Antibody recognition of a Bacillaceae HTH psq-type domain-containing protein

The antibody Fv examined here covers a largely helical surface on an HTH psq-type domain-containing protein from Bacillaceae. That surface mixes exposed aromatic and aliphatic side chains with charged ones and extends to the end of the chain shown. All structures are computed, and outcomes reflect predictions about the interface, not measured affinities.

Target: MNLKYDWEQAERYFIGSGEESGLTLKDTSEQFNIPYQTVRRYAAAHKWHSRRYRAWIKKKHGMEFEDHLKALHDEVMNGG

Starting design: VH: EVTLKESGPALVKPTQTLTLTCTFSGFSLSTRGNTVGWIRQPPGKALEWLANIFWDDDKYYNPSLKNRLTISKDTSKNQVVLTMTNMDPVDTATYYCARLYGYGMFVWGQGTMVTVSS VL: DIQMTQSPSSLSASVGDRVTITCLASEDIDYFLAWYQQKPGKAPKLLIYAVSYLGSGVPSRFSGSGSGTDYTLTISSLQPEDFATYYCQQGIFPQLTFGGGTKVEIK

Folding the sequences together gives this model.
């Protein structure tokens, strides 16, 4: 029987790298010897990109993602 | 009113370095949240993102072009400068600067056409 | 990096038609999708941000929808000023990636 993939470590590797690192799902696939398609499906189901991006927004802008979206909407509606 | 305008040479020879300046008004790159980016478009082709520079001087580059691009800012002049080395005819395009907020390009300059030819 | 596959590459339509343009992302991009309209000789203009929110001054006949990897721009009743090229764009760092564009032409 094939061993199950170590999703906990793979998730920590990708999300913990931080948005600014540029580390990809393909890098994660290679690091953990998990097929790329399988990593893509798992990452989508567990919102890896969104979770990593939200953390970056908080670090970068000093606000929660939802507040950043409100600021974005205000910029669009105020013409710039 | 937010505006941006690109300036630089219209013609560059192969192997030369291209330097483009984005001059903007209506916002400051010293203010948290403000970001300026560069995008190009070859004639008849899709848009391609090149680089971003943030208010805190963080910089991000298109990975396929990273070793050819340098972005910098002068907040006192409301300017952002893009430098692209080793120009080739395939780099012929209209170059745009834009104000970004997060991931979207909300205000664009009019663009400047750069032709790379012998 | 994340690839954006936009379809169709071109279409012909008549004033009053309902037009639908599709954008497929190679990875889940969640909220990080925008649509732009570009007319010949002009810079792109933001139409839609965060999947479904209209940009400033954008008519209500434009709408965006989708989730995960599949996204759609719809023009409910095409107007003469809507003949243009449309681009989707994802914004997951470190890259911003555009679709190949869809040219909407008069039939």

Numbering is sequential along each chain. Antibody residues are marked VH or VL, and unmarked residues belong to the target. Each mutant is built on and compared with the baseline, the best design so far.

1. VH arginine 32 to lysine edits a residue that rests against His61 and hydrogen-bonds to the Lys60 backbone. The mutant is predicted to strengthen binding and becomes the baseline. The lysine stays against His61 and bonds to that residue's backbone instead, which may suit its shorter reach.

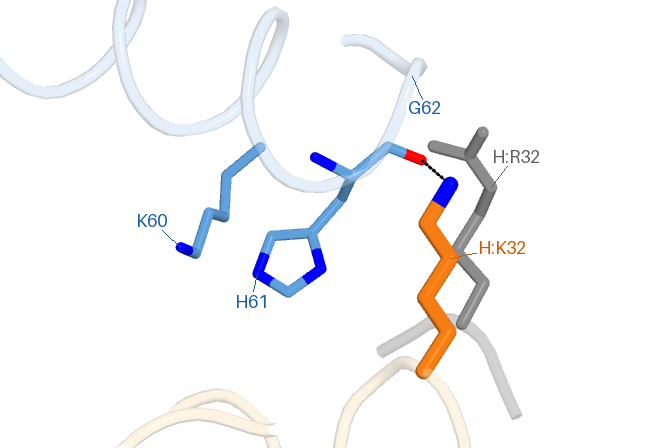
VH arginine 32 to lysine beside Lys60, His61 and Gly62, with the old side chain gray, the new one orange and the target's residues blue. Each close-up shows one of several predicted models, with close polar atoms joined by dashes; only those that persist from model to model count as bonds in the text.

2. This mutant combines VH phenylalanine 54 to leucine, VH tyrosine 101 to phenylalanine and VL phenylalanine 93 to tyrosine. VH Phe54 touches Trp56 and Lys60, VH Tyr101 touches Leu72 and hydrogen-bonds to Glu75, and VL Phe93 meets Glu19, Tyr53 and Trp56. The calculation strongly disfavors the combination. The leucine keeps both neighbors, but VH Phe101 cannot bond to Glu75, and the VL Tyr93 ring moves to His49. Lost bonding and altered aromatic packing may both contribute.

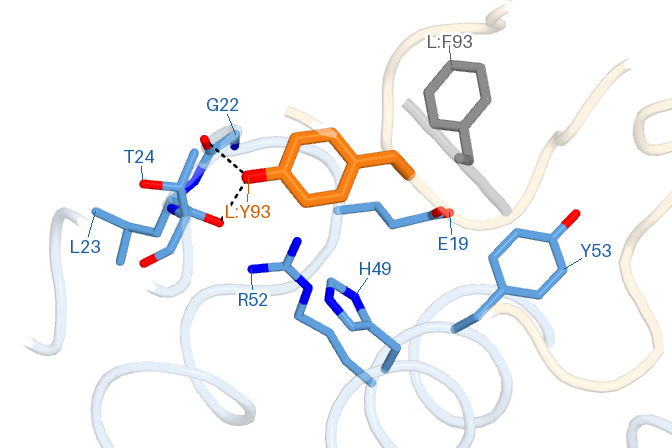
VL phenylalanine 93 to tyrosine, with the target's Glu19, His49 and Tyr53.

3. VH tyrosine 101 to phenylalanine and VL phenylalanine 93 to tyrosine edit the same partners of Glu75 and Tyr53, leaving VH Phe54 intact. The pair is predicted to weaken binding. The bond to Glu75 again disappears, and VL Tyr93 keeps Trp56 but leaves Tyr53. The milder penalty suggests that the leucine adds to the cost in mutant 2.

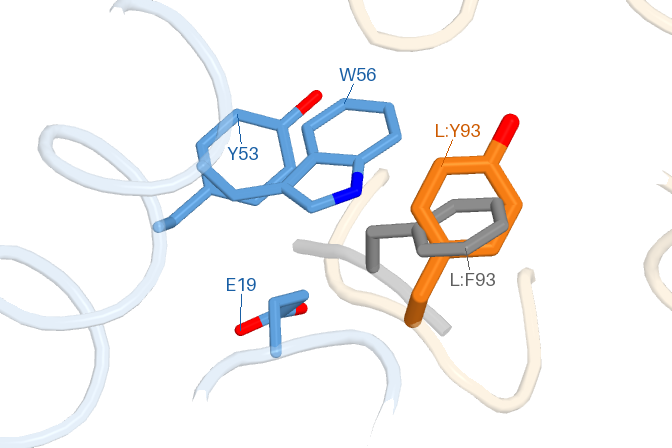
VL phenylalanine 93 to tyrosine, with the target's Glu19, Tyr53 and Trp56.

4. VH phenylalanine 106 to tyrosine and VL tyrosine 31 to isoleucine edit rings that touch Val76 and Phe65, respectively. A large stabilization of the complex is predicted, and both edits enter the baseline. VH Tyr106 keeps Val76, reaches Gly79 and hydrogen-bonds to Glu75, while VL Ile31 still covers Phe65. Adding a hydroxyl beside a carboxylate without sacrificing packing is a plausible benefit, although neither edit is tested alone.

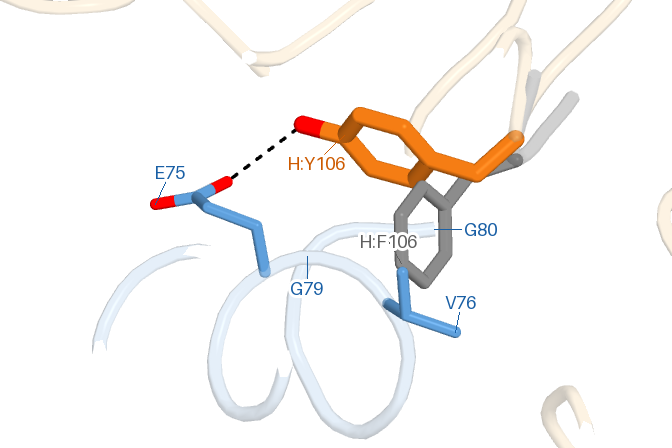
VH phenylalanine 106 to tyrosine near the target's Glu75, Val76, Gly79 and Gly80.

5. VL tyrosine 49 to glutamate accompanies VL phenylalanine 93 to proline. The tyrosine, a framework residue, lies across Leu72, His73 and Val76 and hydrogen-bonds to His73; the phenylalanine touches Glu19 and Trp56. Predicted binding is much weaker. VL Glu49 retains only Leu72, and VL Pro93 loses a backbone hydrogen bond to Glu19. A charge beside nonpolar side chains is probably costly, and proline may also constrain its loop.

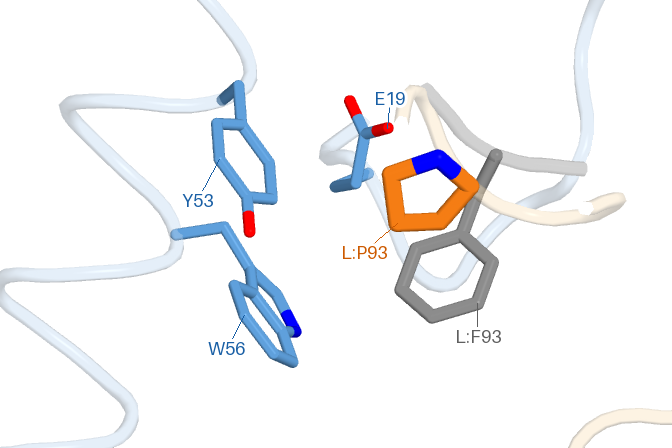
VL phenylalanine 93 to proline, with the target's Glu19, Tyr53 and Trp56.

6. The edits are VH phenylalanine 54 to aspartate, VH tyrosine 106 to phenylalanine and VL phenylalanine 93 to tyrosine. Both original phenylalanines touch Trp56, and VH Tyr106 bonds to Glu75. The mutant is predicted to destabilize the complex greatly. VH Asp54 gains a salt bridge to Lys60, but both ring contacts with Trp56 vanish, as does the hydroxyl's bond. Another ion pair apparently cannot repay these losses.

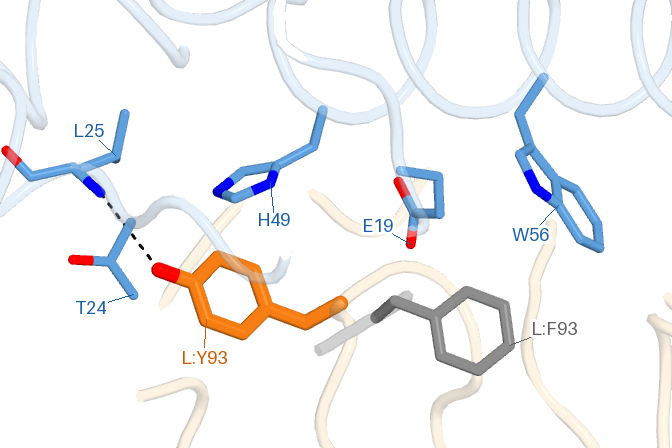
VL phenylalanine 93 to tyrosine, with the target's Glu19, His49 and Trp56.

7. VH phenylalanine 54 to glutamine is paired with VH tyrosine 60 to arginine. The first ring lies against Trp56 and Lys60; the second touches Glu20 and hydrogen-bonds to Trp56. This pair is heavily disfavored by the calculation. The glutamine bonds to Lys60, while the arginine only grazes Glu19, Glu20 and Trp56. Flexible polar side chains seem poor substitutes for rings around this tryptophan.

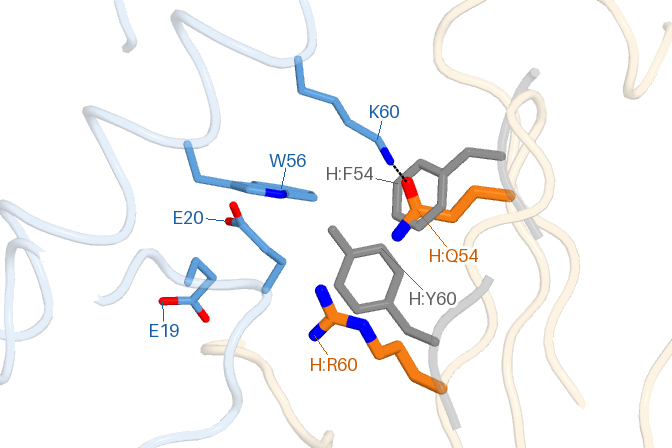
VH phenylalanine 54 to glutamine and VH tyrosine 60 to arginine, with the target's Glu19, Glu20, Trp56 and Lys60.

8. VL phenylalanine 93 to serine replaces a ring that contacts Glu19 and Trp56. Predicted binding is essentially unchanged, and the baseline stands. The serine hardly reaches Glu19, so the ring appears dispensable despite its contacts.

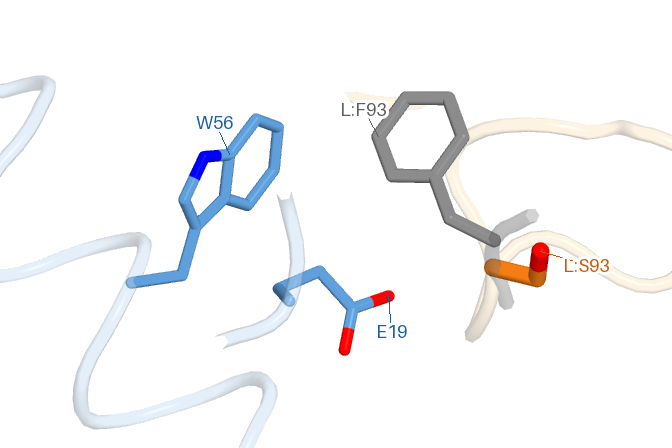
VL phenylalanine 93 to serine beside the target's Glu19 and Trp56.

9. This mutant joins VH tyrosine 60 to isoleucine, VH tyrosine 101 to aspartate and VL glycine 91 to tryptophan. VH Tyr60 meets Glu20 and Trp56, VH Tyr101 spans His61, His68, Ala71, Leu72 and Glu75, and the glycine brushes Tyr53. The complex is predicted to be far less stable. The isoleucine makes no lasting contact, the aspartate keeps only Leu72, and the tryptophan adds little. Lost packing and repulsion between the aspartate and Glu75 are plausible causes.

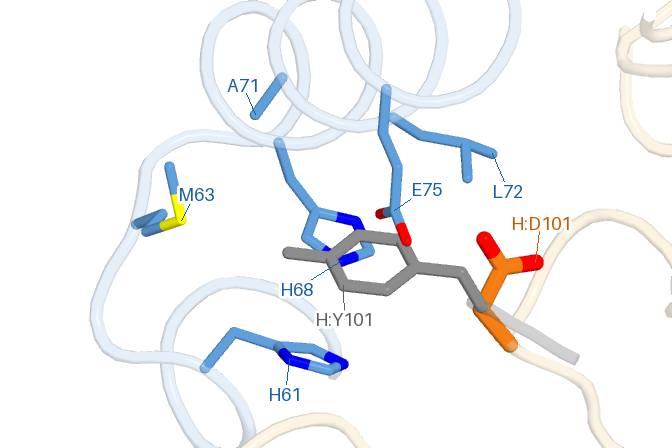
VH tyrosine 101 to aspartate, with the target's His61, His68, Ala71, Leu72 and Glu75.

10. VL tyrosine 49 to histidine edits the ring over Leu72, His73 and Val76. The calculation shows no clear preference, so the tyrosine stays. Histidine preserves those contacts and the hydrogen bond to His73, suggesting that either polar ring serves.

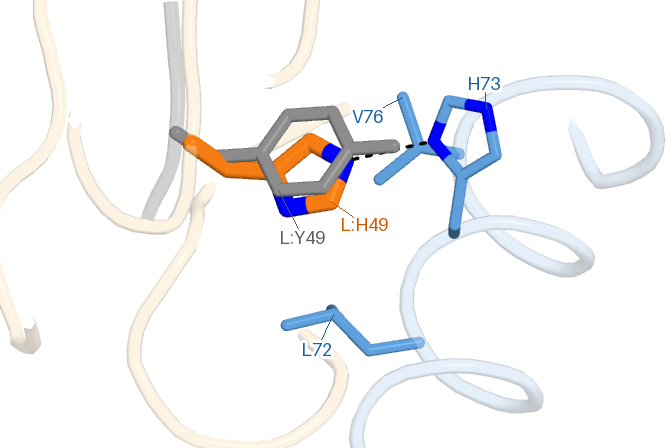
VL tyrosine 49 to histidine beside the target's Leu72, His73 and Val76.

11. VH aspartate 56 to lysine edits a salt-bridge partner of Lys60. The mutant is predicted to weaken binding sharply. Its position on the target cannot be modelled reliably, so its contacts are unknown. Replacing attraction to Lys60 with repulsion is the likely explanation.

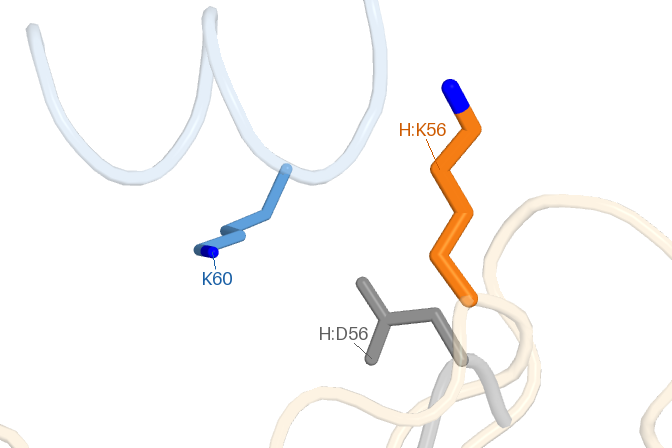
VH aspartate 56 to lysine, with the target's Lys60.

12. VH lysine 32 to arginine comes with VH glycine 104 to valine and VL phenylalanine 93 to serine. The lysine contacts His61, the glycine has no consistent partner, and the phenylalanine touches Glu19 and Trp56. The calculation favors this mutant, and all three edits pass into the baseline. The arginine keeps His61, the valine reaches Leu72, and the serine skims Glu19, while VH Tyr103 gains contact with Tyr53 and a hydrogen bond to Glu19. Since serine alone is neutral and lysine is preferred in mutant 1, the valine's packing may matter, but the edits could also act jointly.

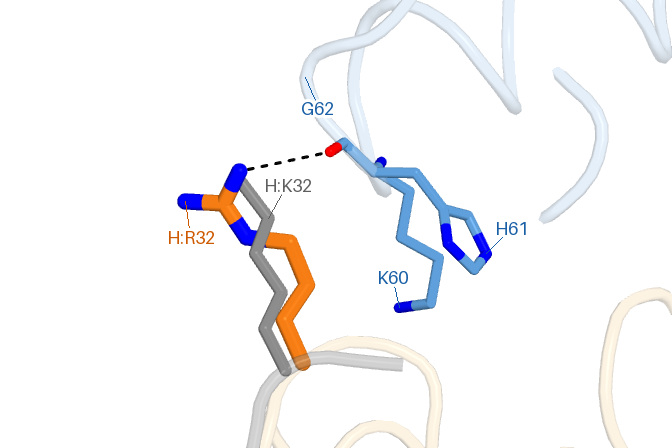
VH lysine 32 to arginine beside the target's Lys60, His61 and Gly62.

13. VL proline 94 to isoleucine edits a residue resting on Glu19. Predicted stability stays about level, and the proline is retained. The isoleucine adds a backbone hydrogen bond to Glu19, but VH Tyr60 loses its hold on Trp56, perhaps cancelling the gain.

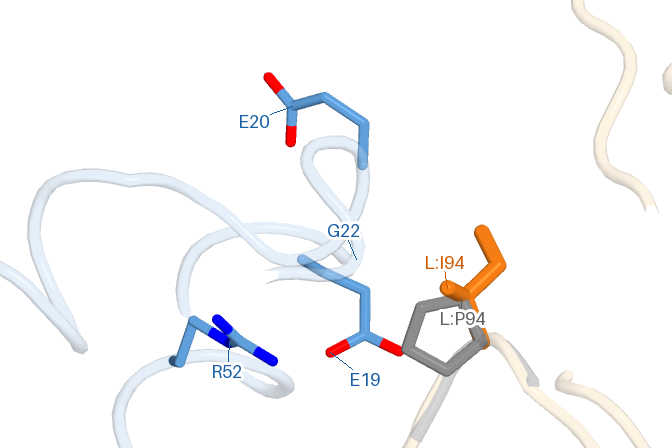
VL proline 94 to isoleucine near the target's Glu19, Glu20, Gly22 and Arg52.

14. The edits are VH aspartate 56 to tyrosine, VH arginine 99 to isoleucine and VL phenylalanine 32 to methionine. The aspartate forms a salt bridge with Lys60, the arginine forms one with Glu75, and the ring touches Tyr53 and Phe65. The calculation strongly disfavors the mutant. No dependable model of the complex emerges, though removing both ion pairs is a reasonable suspect.

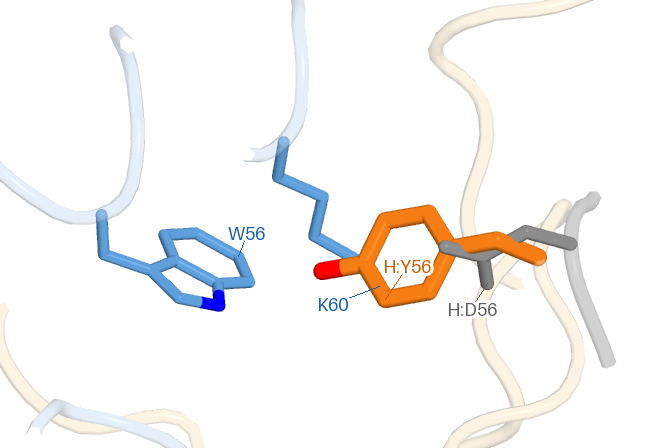
VH aspartate 56 to tyrosine, with the mutant overlaid on the baseline's pose beside the target's Trp56 and Lys60.

15. VH tyrosine 101 to lysine and VL phenylalanine 32 to tyrosine edit one ring stretching from His61 to Glu75 and another against Tyr53 and Phe65. Little change in binding is predicted, and neither edit is kept. The lysine retains His68 and Leu72 and forms a salt bridge with Glu75. VL Tyr32 hydrogen-bonds to Ser50 and Arg54, while VL Asp30 loses its salt bridge to Arg54. Gains and losses appear to balance.

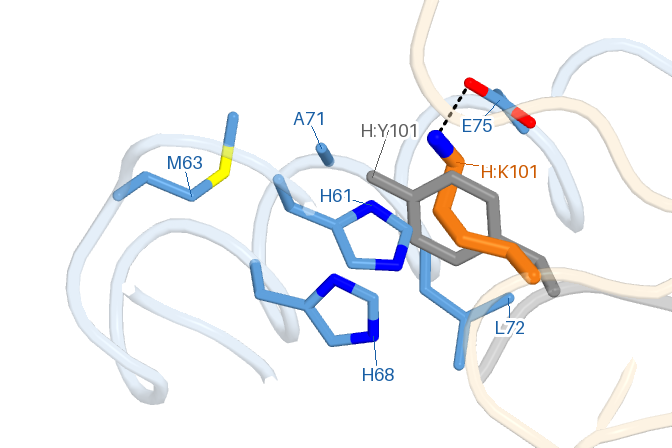
VH tyrosine 101 to lysine, with the target's His61, His68, Leu72 and Glu75.

16. VL isoleucine 92 to tyrosine edits a side chain set against His49, Ser50 and Tyr53. The mutant is predicted to destabilize the complex substantially. The tyrosine hydrogen-bonds to Glu19 and the His49 backbone, but VH Tyr103 loses its bond to Glu19 and VH Tyr60 parts from Trp56. The larger ring probably gains its contacts at the expense of more useful ones.

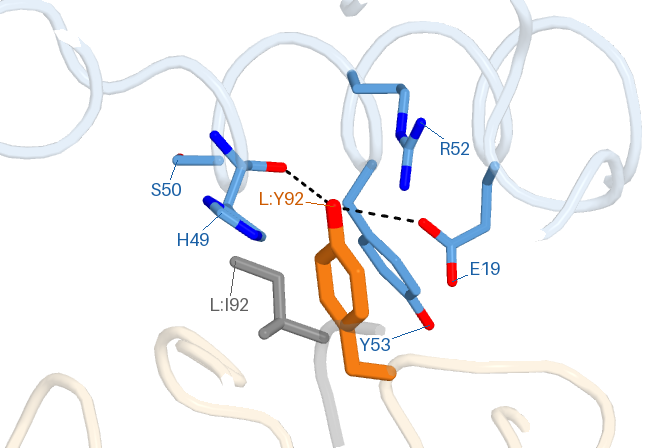
VL isoleucine 92 to tyrosine among the target's Glu19, His49, Ser50 and Tyr53.

Mutant 12 is the best design overall and is predicted to bind far more strongly than the start. It differs by VH Val104, VH Tyr106, VL Ile31 and VL Ser93, with VH position 32 back at arginine.

Final design: VH: EVTLKESGPALVKPTQTLTLTCTFSGFSLSTRGNTVGWIRQPPGKALEWLANIFWDDDKYYNPSLKNRLTISKDTSKNQVVLTMTNMDPVDTATYYCARLYGYVMYVWGQGTMVTVSS VL: DIQMTQSPSSLSASVGDRVTITCLASEDIDIFLAWYQQKPGKAPKLLIYAVSYLGSGVPSRFSGSGSGTDYTLTISSLQPEDFATYYCQQGISPQLTFGGGTKVEIK

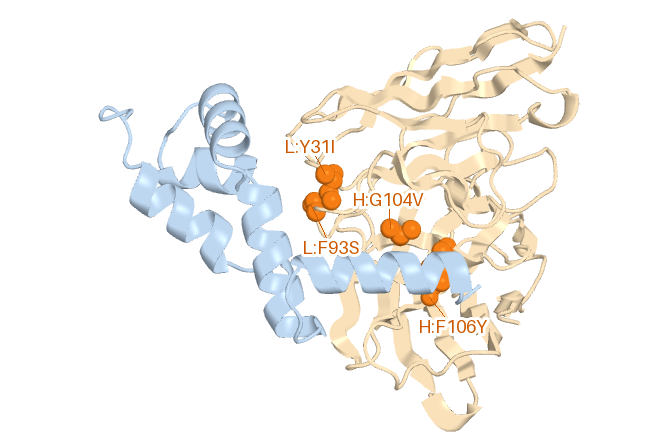
The whole final complex, with the target pale blue, the antibody pale orange and side chains that differ from the start as orange spheres.

Around the target's Trp56 and Lys60, the predictions favor rings at VH 54 and VH 60, alongside aspartates at VH 56 and VH 58. Along Leu72, His73, Glu75 and Val76, they favor nonpolar packing combined with polar partners: VH Val104 and VH Tyr101 on Leu72, VH Arg99 and VH Tyr106 bonded to Glu75, and tyrosine or histidine at VL 49. Isoleucine appears to suit VL 31 against Phe65 and VL 92 against His49, while VL 93 can be small. Many of these preferences rest on combined edits.

The clearest changes to avoid, according to the calculation, are a positive charge at VH 56 and a bulky tyrosine at VL 92. Combinations that replace the VH rings around Trp56, or put acidic side chains beside Leu72, are also disfavored. A new hydrogen bond or salt bridge is best judged together with the contacts it displaces.